# Mutations in a nanobody designed against DsrE

The target was sulfur reduction protein DsrE from Desulfovibrionaceae.

Target sequence: MNYDLCLHIDSKEPAILKLVLMNAANYIKALPGERFQLVVVANGPSAVQFHKSNEEFRAIAAPLQEQGLRIAICANALANSNMTRDDIWPGCDVVPAGLVEIVRLQREGFAYIKP

Starting nanobody, numbered sequentially along the chain: QVQLVESGGGLVQAGGSLRLSCAASGLRFSNGVQAWFRRAPGKEREFVAAIRRLSGSTYYADSVKGRFTISRDHAKNTVSLQMNSLRPEDTAVYYCAAGWRFSDNLDLWESFVDYWGQGTRVTVSA

Predicted structure:
């Protein structure tokens, strides 16, 4: 079974990011022996939530990133929020366009869920 | 396209040293795991060493611990395996590997590999 999954967030609401990260954690825990790629793509207003000063969510995400969670943040979203790569927490990737990344992932066989 | 290309294999006498390198291209992510596996003649492929890309934490098979060192080369997207105090039983084809997942259960790591290199042969003569 291909378990590659793209989780998509575009909301600045902390509860939505918490739900996304909890979904990622539960997914990893539910599939202990399975190979998969797990990506959160953040675009739109959600970019502000990945600011390095957001220590609560940094601490939740860090162990997930160590277990294989990739976080991909739209460069346009960062620019619209007056942020650069230096403003986001470590281990996040910046992609040129979040929606293009989502399309690319789905064409590579990723499932897509926007919690 | 992710491509992993190994180099540095060859013939060496027991007690000697070799340094393997793995050039990675096309990796689009900051985290994940890079690793070395090996396959000796007539045996299954086995884990040798791994390094987490984000934290830099390293892991070794018991059979190589203290003799082999995995590292990332800051100069250019490469991962190296320094192999010291080589023994004839280290003779194998060594494969560079990369993947997204990590597990504390090392038996699962081969199944987590997303990308494999073609391998480089290491022969350790008695």

All structures and binding effects described here were computed, not measured.

## Leu54Arg + Ser55Arg + Phe102Asn

The mutant combining Leu54Arg + Ser55Arg in CDR2 with Phe102Asn in CDR3 was predicted to bind worse than the starting nanobody, which remained the working design. Ser55 had hydrogen-bonded to target Glu66, while Leu54 and Phe102 had only grazed the surface nearby. The mutant could not be placed reliably on DsrE, so its contacts offered no explanation.

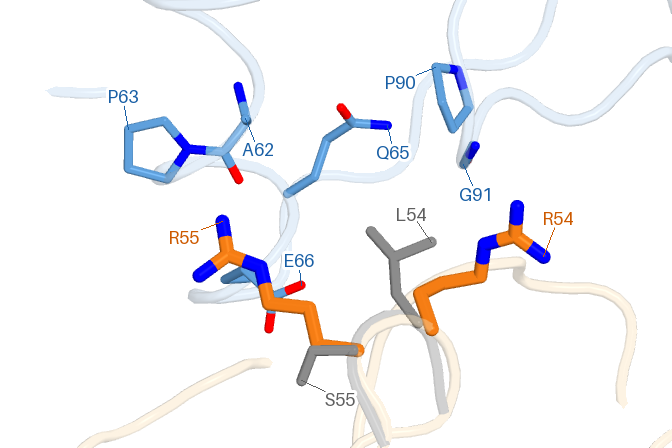
Leu54Arg + Ser55Arg overlaid on the starting pose, with old side chains gray, new ones orange and target residues, including Gln65, Glu66 and Gly91, blue. The close-ups each come from a single predicted structure, whose polar contacts are dashed; some don't hold up in repeat predictions, and the text doesn't count them.

## Phe29Tyr + Ser111Arg + Phe112Leu

With Phe29Tyr + Ser111Arg + Phe112Leu, predicted binding was greatly improved, and this mutant became the working design. In CDR1, Tyr29 kept the packing against target Arg70 and added a hydrogen bond to target Arg104, something a phenylalanine ring cannot offer.

In CDR3, Ser111 had scarcely reached target Arg35. Arg111 hydrogen-bonded to it through its own main chain, and also packed against target Gly33 and bonded to that residue's backbone. Leu112 lay against Gly33, whereas Phe112 had covered target Glu34 and Arg35. Elsewhere, nanobody Leu108 gained contact with target Pro32, while nanobody Ser30 and Asn31 each lost an interaction. The gain could not be assigned to any one mutation.

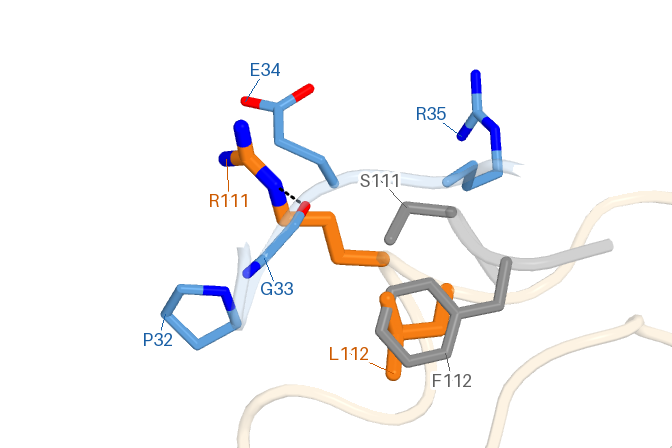
Ser111Arg + Phe112Leu beside target Pro32, Gly33, Glu34 and Arg35.

## Leu54Phe

Leu54Phe in CDR2 was predicted to stabilize the complex and was carried forward. Leucine had rested against target Gln65 and Gly91; phenylalanine kept both and extended to Ala62 and Glu66 on the target helix. The broad, flat ring probably covered this helix-and-loop surface more completely. Nanobody Ser30 also gained a backbone hydrogen bond to target Asp93, and nanobody Asn31 packed against target Arg70.

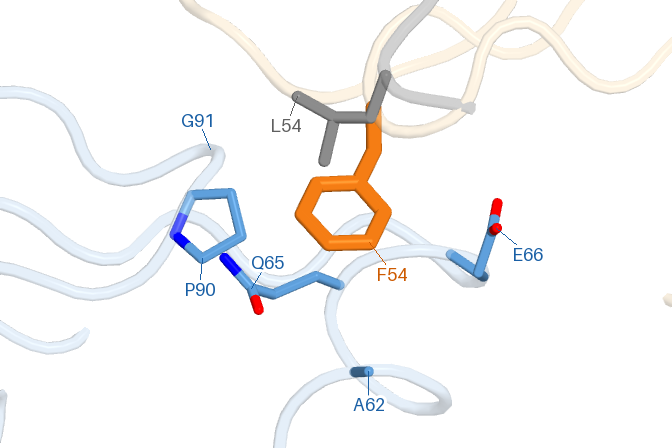
Leu54Phe among target Ala62, Gln65, Glu66, Pro90 and Gly91.

## Gly99Ala

Gly99Ala was predicted to be neutral and was not retained. Neither residue made a lasting target contact from this CDR3 position, so the added methyl group apparently had nothing to engage.

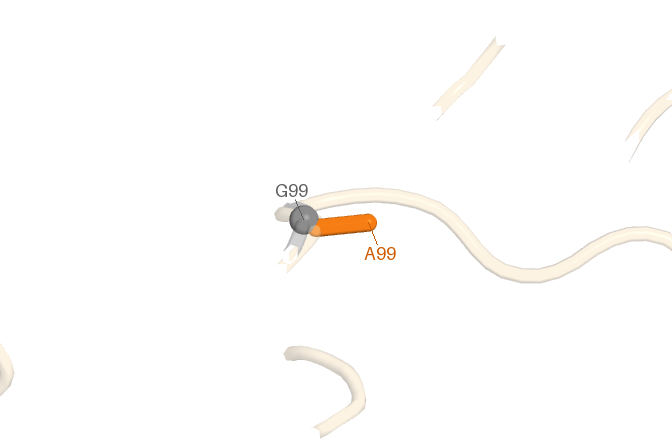
Gly99Ala, with no target residue near enough to be shown.

## Arg101Leu

The Arg101Leu mutant was expected to be a much weaker binder than the working design and was dropped. From CDR3, Arg101 had hydrogen-bonded to the target backbone at Ile28, Leu31 and Glu34 while lying against Phe36. Leucine kept the Phe36 contact and added one with target Gly68, but made none of those bonds. Arginine's guanidinium group can donate to several carbonyl oxygens at once, and nonpolar packing seemed a poor substitute.

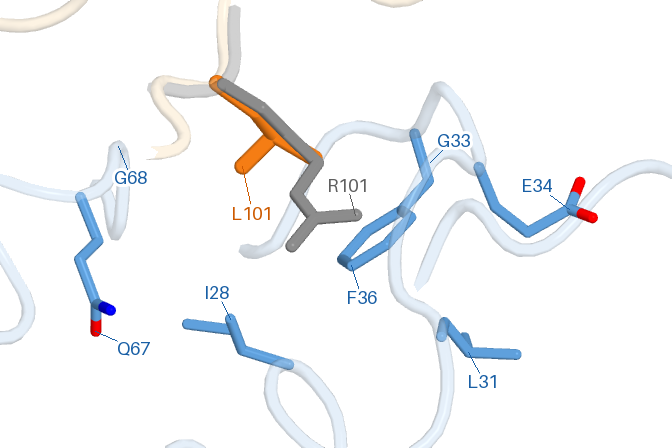
Arg101Leu with target Ile28, Leu31, Glu34, Phe36 and Gly68.

## Asp114Trp

Asp114Trp in CDR3 reduced predicted binding, so aspartate stayed. Its salt bridge with target Arg35 gave way to tryptophan packing against Arg35 and Phe36. Around Arg35, nanobody Leu112 gained packing and Val113 a backbone hydrogen bond, while Arg111 lost its own. The charge pair was probably worth more than the added aromatic surface.

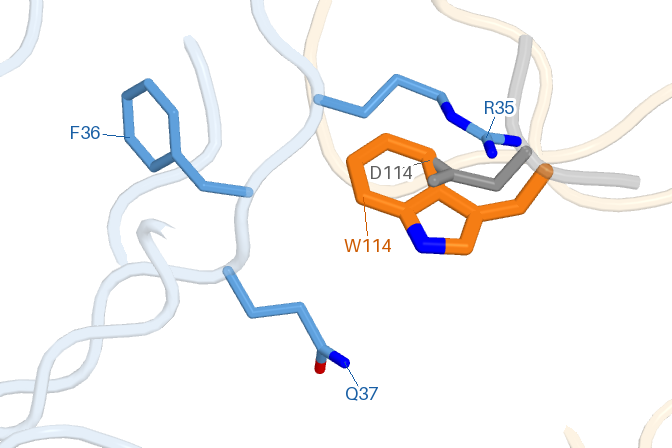
Asp114Trp next to target Arg35, Phe36 and Gln37.

## Ser55Gly + Phe102Leu

Ser55Gly + Phe102Leu was predicted to be strongly deleterious and was set aside. Without a hydroxyl, Gly55 lost the hydrogen bond to target Glu66. Phe102 had by now shared a main-chain hydrogen bond with target Gln67, which Leu102 only brushed. Nanobody Arg101 and Arg111 also lost bonds to target Ile28 and Arg35, respectively, although Phe54 reached target Pro90. The lost hydrogen bonds plausibly explained the decline, but neither mutation was tested alone.

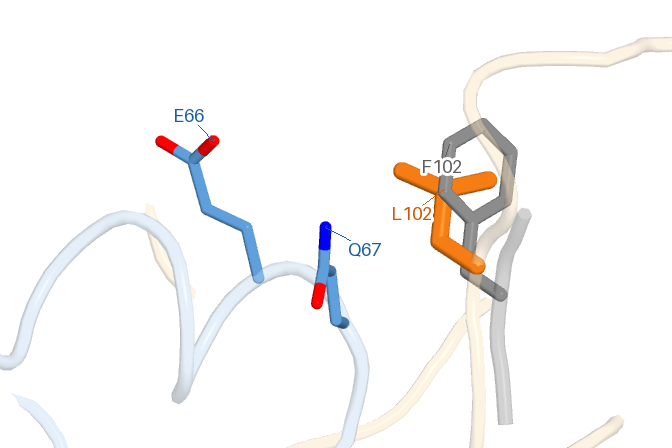
Phe102Leu beside target Glu66 and Gln67.

## Phe102Gly + Arg111Met

The Phe102Gly + Arg111Met mutant was predicted to bind better and became the working design. Gly102 preserved the main-chain hydrogen bond with target Gln67, so that bond did not require an aromatic ring. Met111 kept the backbone bond to target Arg35 and packed against Gly33, which Arg111 had no longer been doing. Nanobody Arg52 gained a bond to the backbone of target Glu66, and Asp104 and Leu112 gained packing against target Gln67 and Glu34, respectively; Arg101 lost its bond to target Ile28.

Less bulk at 102 may have let CDR3 settle closer, or an uncharged side chain at 111 may have suited the neighborhood of Arg35. The two effects were not separated.

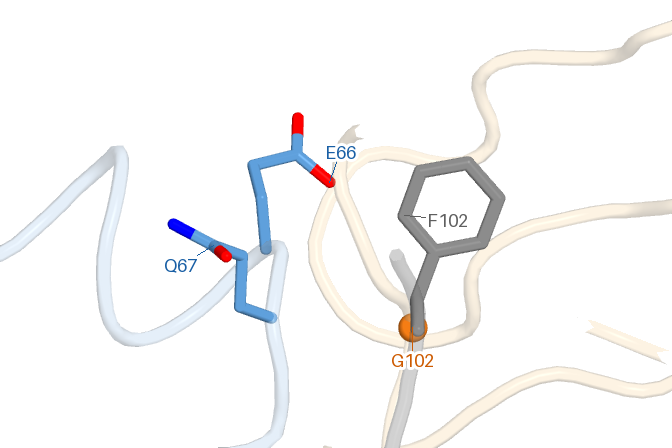
Phe102Gly beside target Glu66 and Gln67.

## Ser57His + Asp104Gln + Asp114Thr

Predicted binding was sharply reduced by Ser57His + Asp104Gln + Asp114Thr, and the working design stood. Ser57 in CDR2 had been marginal to the interface, whereas Asp104 had lain against target Gln67 and Asp114 had paired with target Arg35. No dependable binding mode emerged. Threonine cannot form the salt bridge, which was one possible cause.

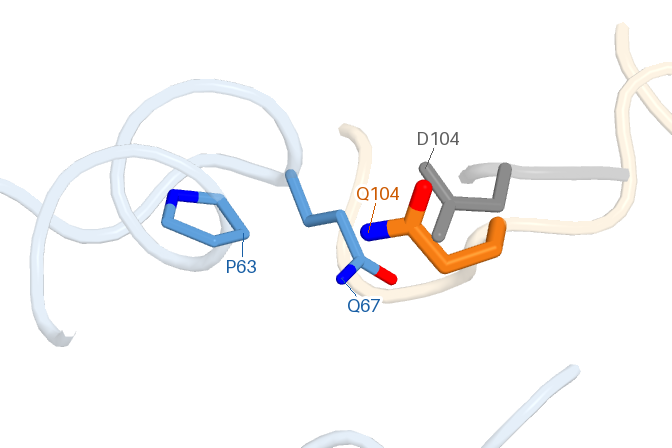
Asp104Gln superimposed on the working design's pose, near target Pro63 and Gln67.

## Phe54Tyr + Gly102Asn + Asp114Ser

Phe54Tyr + Gly102Asn + Asp114Ser was predicted to destabilize the complex severely and was discarded. It added a hydroxyl to the ring lying against the target helix, restored a side chain beside target Gln67 and removed the charge facing target Arg35. The mutant's placement was uncertain, and this combination could not show whether tyrosine alone would be tolerated.

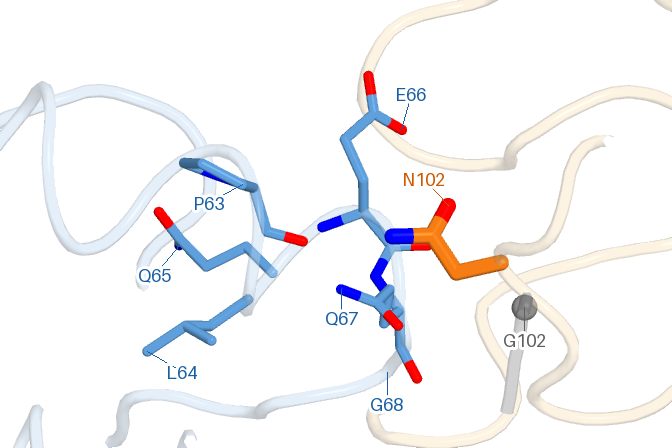
Gly102Asn overlaid on the working design's pose, alongside target residues Pro63 through Gly68.

## Gly102His + Leu112Arg

Gly102His + Leu112Arg gave a mutant expected to be a far weaker binder, and it was not kept. Gly102 had bonded to target Gln67, and Leu112 had covered target Gly33, Glu34 and Arg35. A positive charge near Arg35 or a polar ring near Gln67 might have been unfavorable, but there was no trustworthy model of the complex to check either idea.

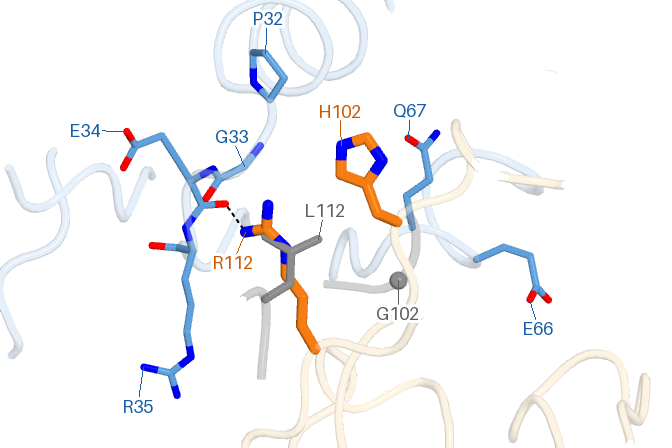
Gly102His + Leu112Arg with target Pro32 through Arg35, Glu66 and Gln67.

## Phe54Leu

The reversion Phe54Leu was predicted to bind much worse, so phenylalanine remained. Where the ring had spanned target Ala62, Gln65, Glu66 and Gly91, leucine held only Gln65. Nanobody Ser30, Asn31 and Asp104 also lost interactions, although Ser55 gained a backbone bond to Glu66. This agreed with the earlier Leu54Phe result and suggested that the ring helped seat neighboring loops.

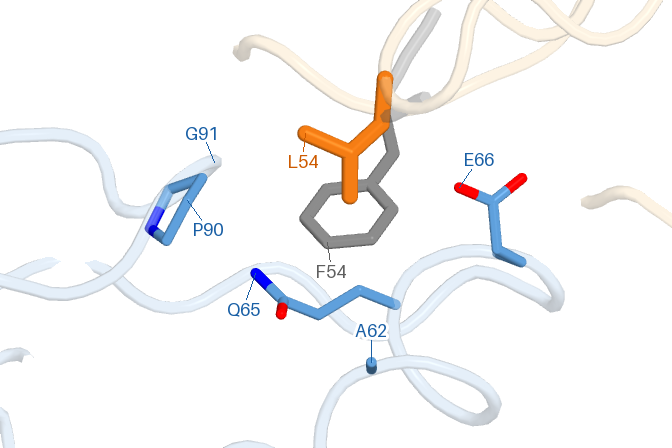
Phe54Leu among target Ala62, Gln65, Glu66, Pro90 and Gly91.

## Phe54Lys

Phe54Lys was predicted to be highly deleterious and was rejected. Lysine could in principle pair with target Glu66, but the mutant had no well-defined position on DsrE. A flexible, charged chain presumably could not replace the ring's broad packing.

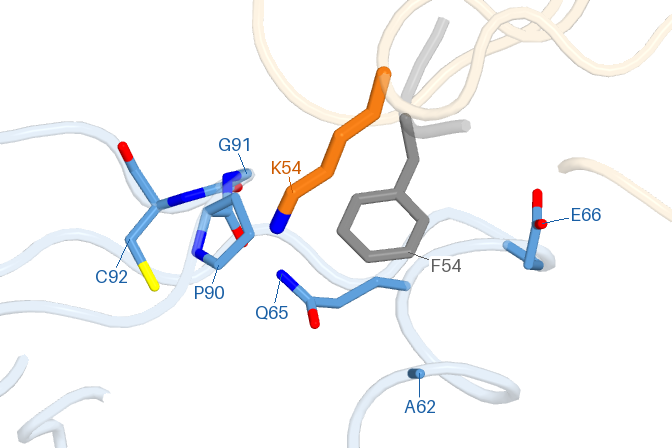
Phe54Lys laid over the working design's pose, near target Ala62, Gln65, Glu66 and Gly91.

## Phe54His + Arg101Ile

Phe54His + Arg101Ile greatly reduced predicted binding and was not adopted. Histidine offered the target helix a smaller, more polar ring, and isoleucine lacked the donors that had bonded to the backbone of target Leu31 and Glu34. The new contacts could not be established, though Arg101Leu suggested that losing arginine could have been damaging by itself.

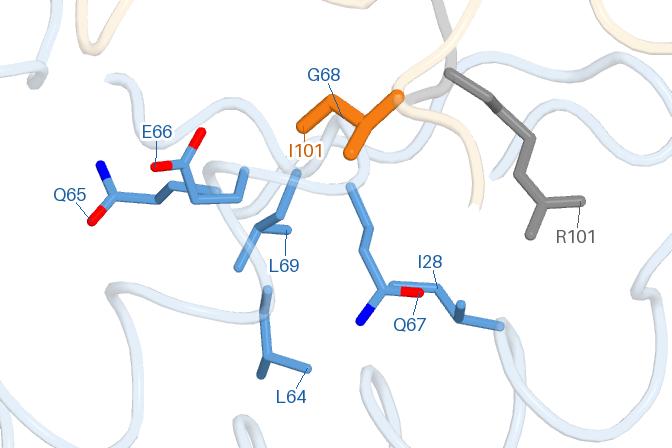
Arg101Ile superimposed on the working design's pose, with target Ile28 and Leu64 through Leu69.

## Tyr29Gln + Arg101Phe

The Tyr29Gln + Arg101Phe mutant was predicted to bind far worse, leaving the working design in place. Glutamine replaced the aromatic side chain that had engaged target Arg70 and Arg104, and phenylalanine could not supply arginine's hydrogen bonds. Either loss may have mattered, but the modelled complex was too uncertain to interpret.

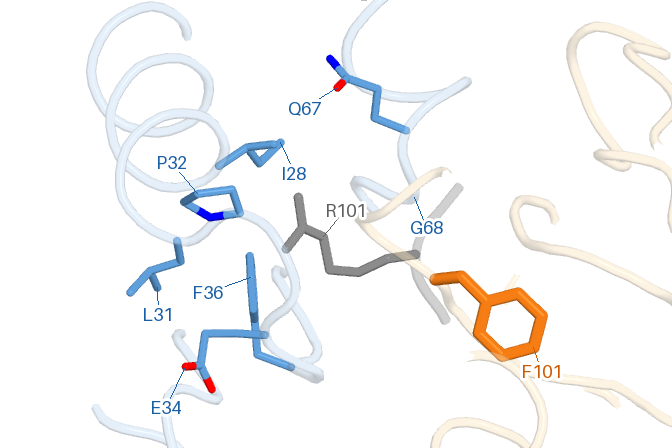
Arg101Phe with target Ile28, Leu31, Glu34 and Phe36.

## Phe29Tyr + Leu54Phe + Phe102Gly + Ser111Met + Phe112Leu

The best design overall carried these five mutations. It was predicted to bind far better than the starting nanobody, with a confidently modelled interface.

Final sequence: QVQLVESGGGLVQAGGSLRLSCAASGLRYSNGVQAWFRRAPGKEREFVAAIRRFSGSTYYADSVKGRFTISRDHAKNTVSLQMNSLRPEDTAVYYCAAGWRGSDNLDLWEMLVDYWGQGTRVTVSA

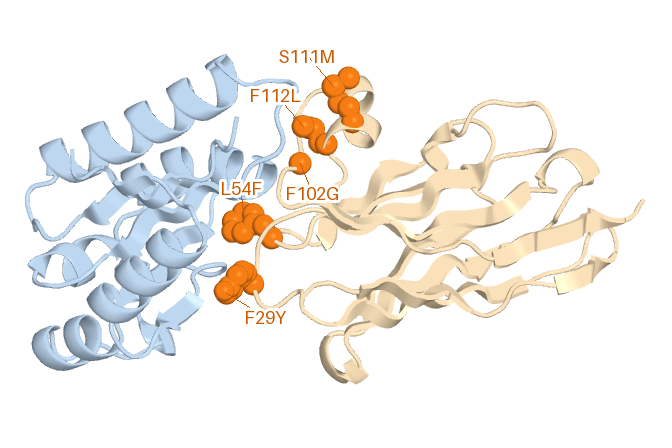
The final complex, with DsrE pale blue, the nanobody pale orange and the mutated side chains as orange spheres.

## What the predictions favored against DsrE

Single mutations gave the clearest support to three nanobody positions. The predictions favored phenylalanine at 54, spread across target Ala62, Gln65, Glu66 and Gly91; arginine at 101, donating hydrogen bonds to the target backbone at Leu31 and Glu34; and an acidic aspartate at 114, paired with target Arg35.

Support for Tyr29 against target Arg70 and Arg104, a minimal Gly102 beside target Gln67, and nonpolar Met111 and Leu112 along the target's Gly33 to Arg35 loop came only from combinations. Nanobody Ser30, Asn31, Arg52 and Ser55 supplied further polar contacts, and Trp100 and Leu108 added packing, but none was tested individually.

The predictions argued against leucine or lysine at 54, and against trading the hydrogen bonds at 101 or the salt bridge at 114 for hydrophobic bulk.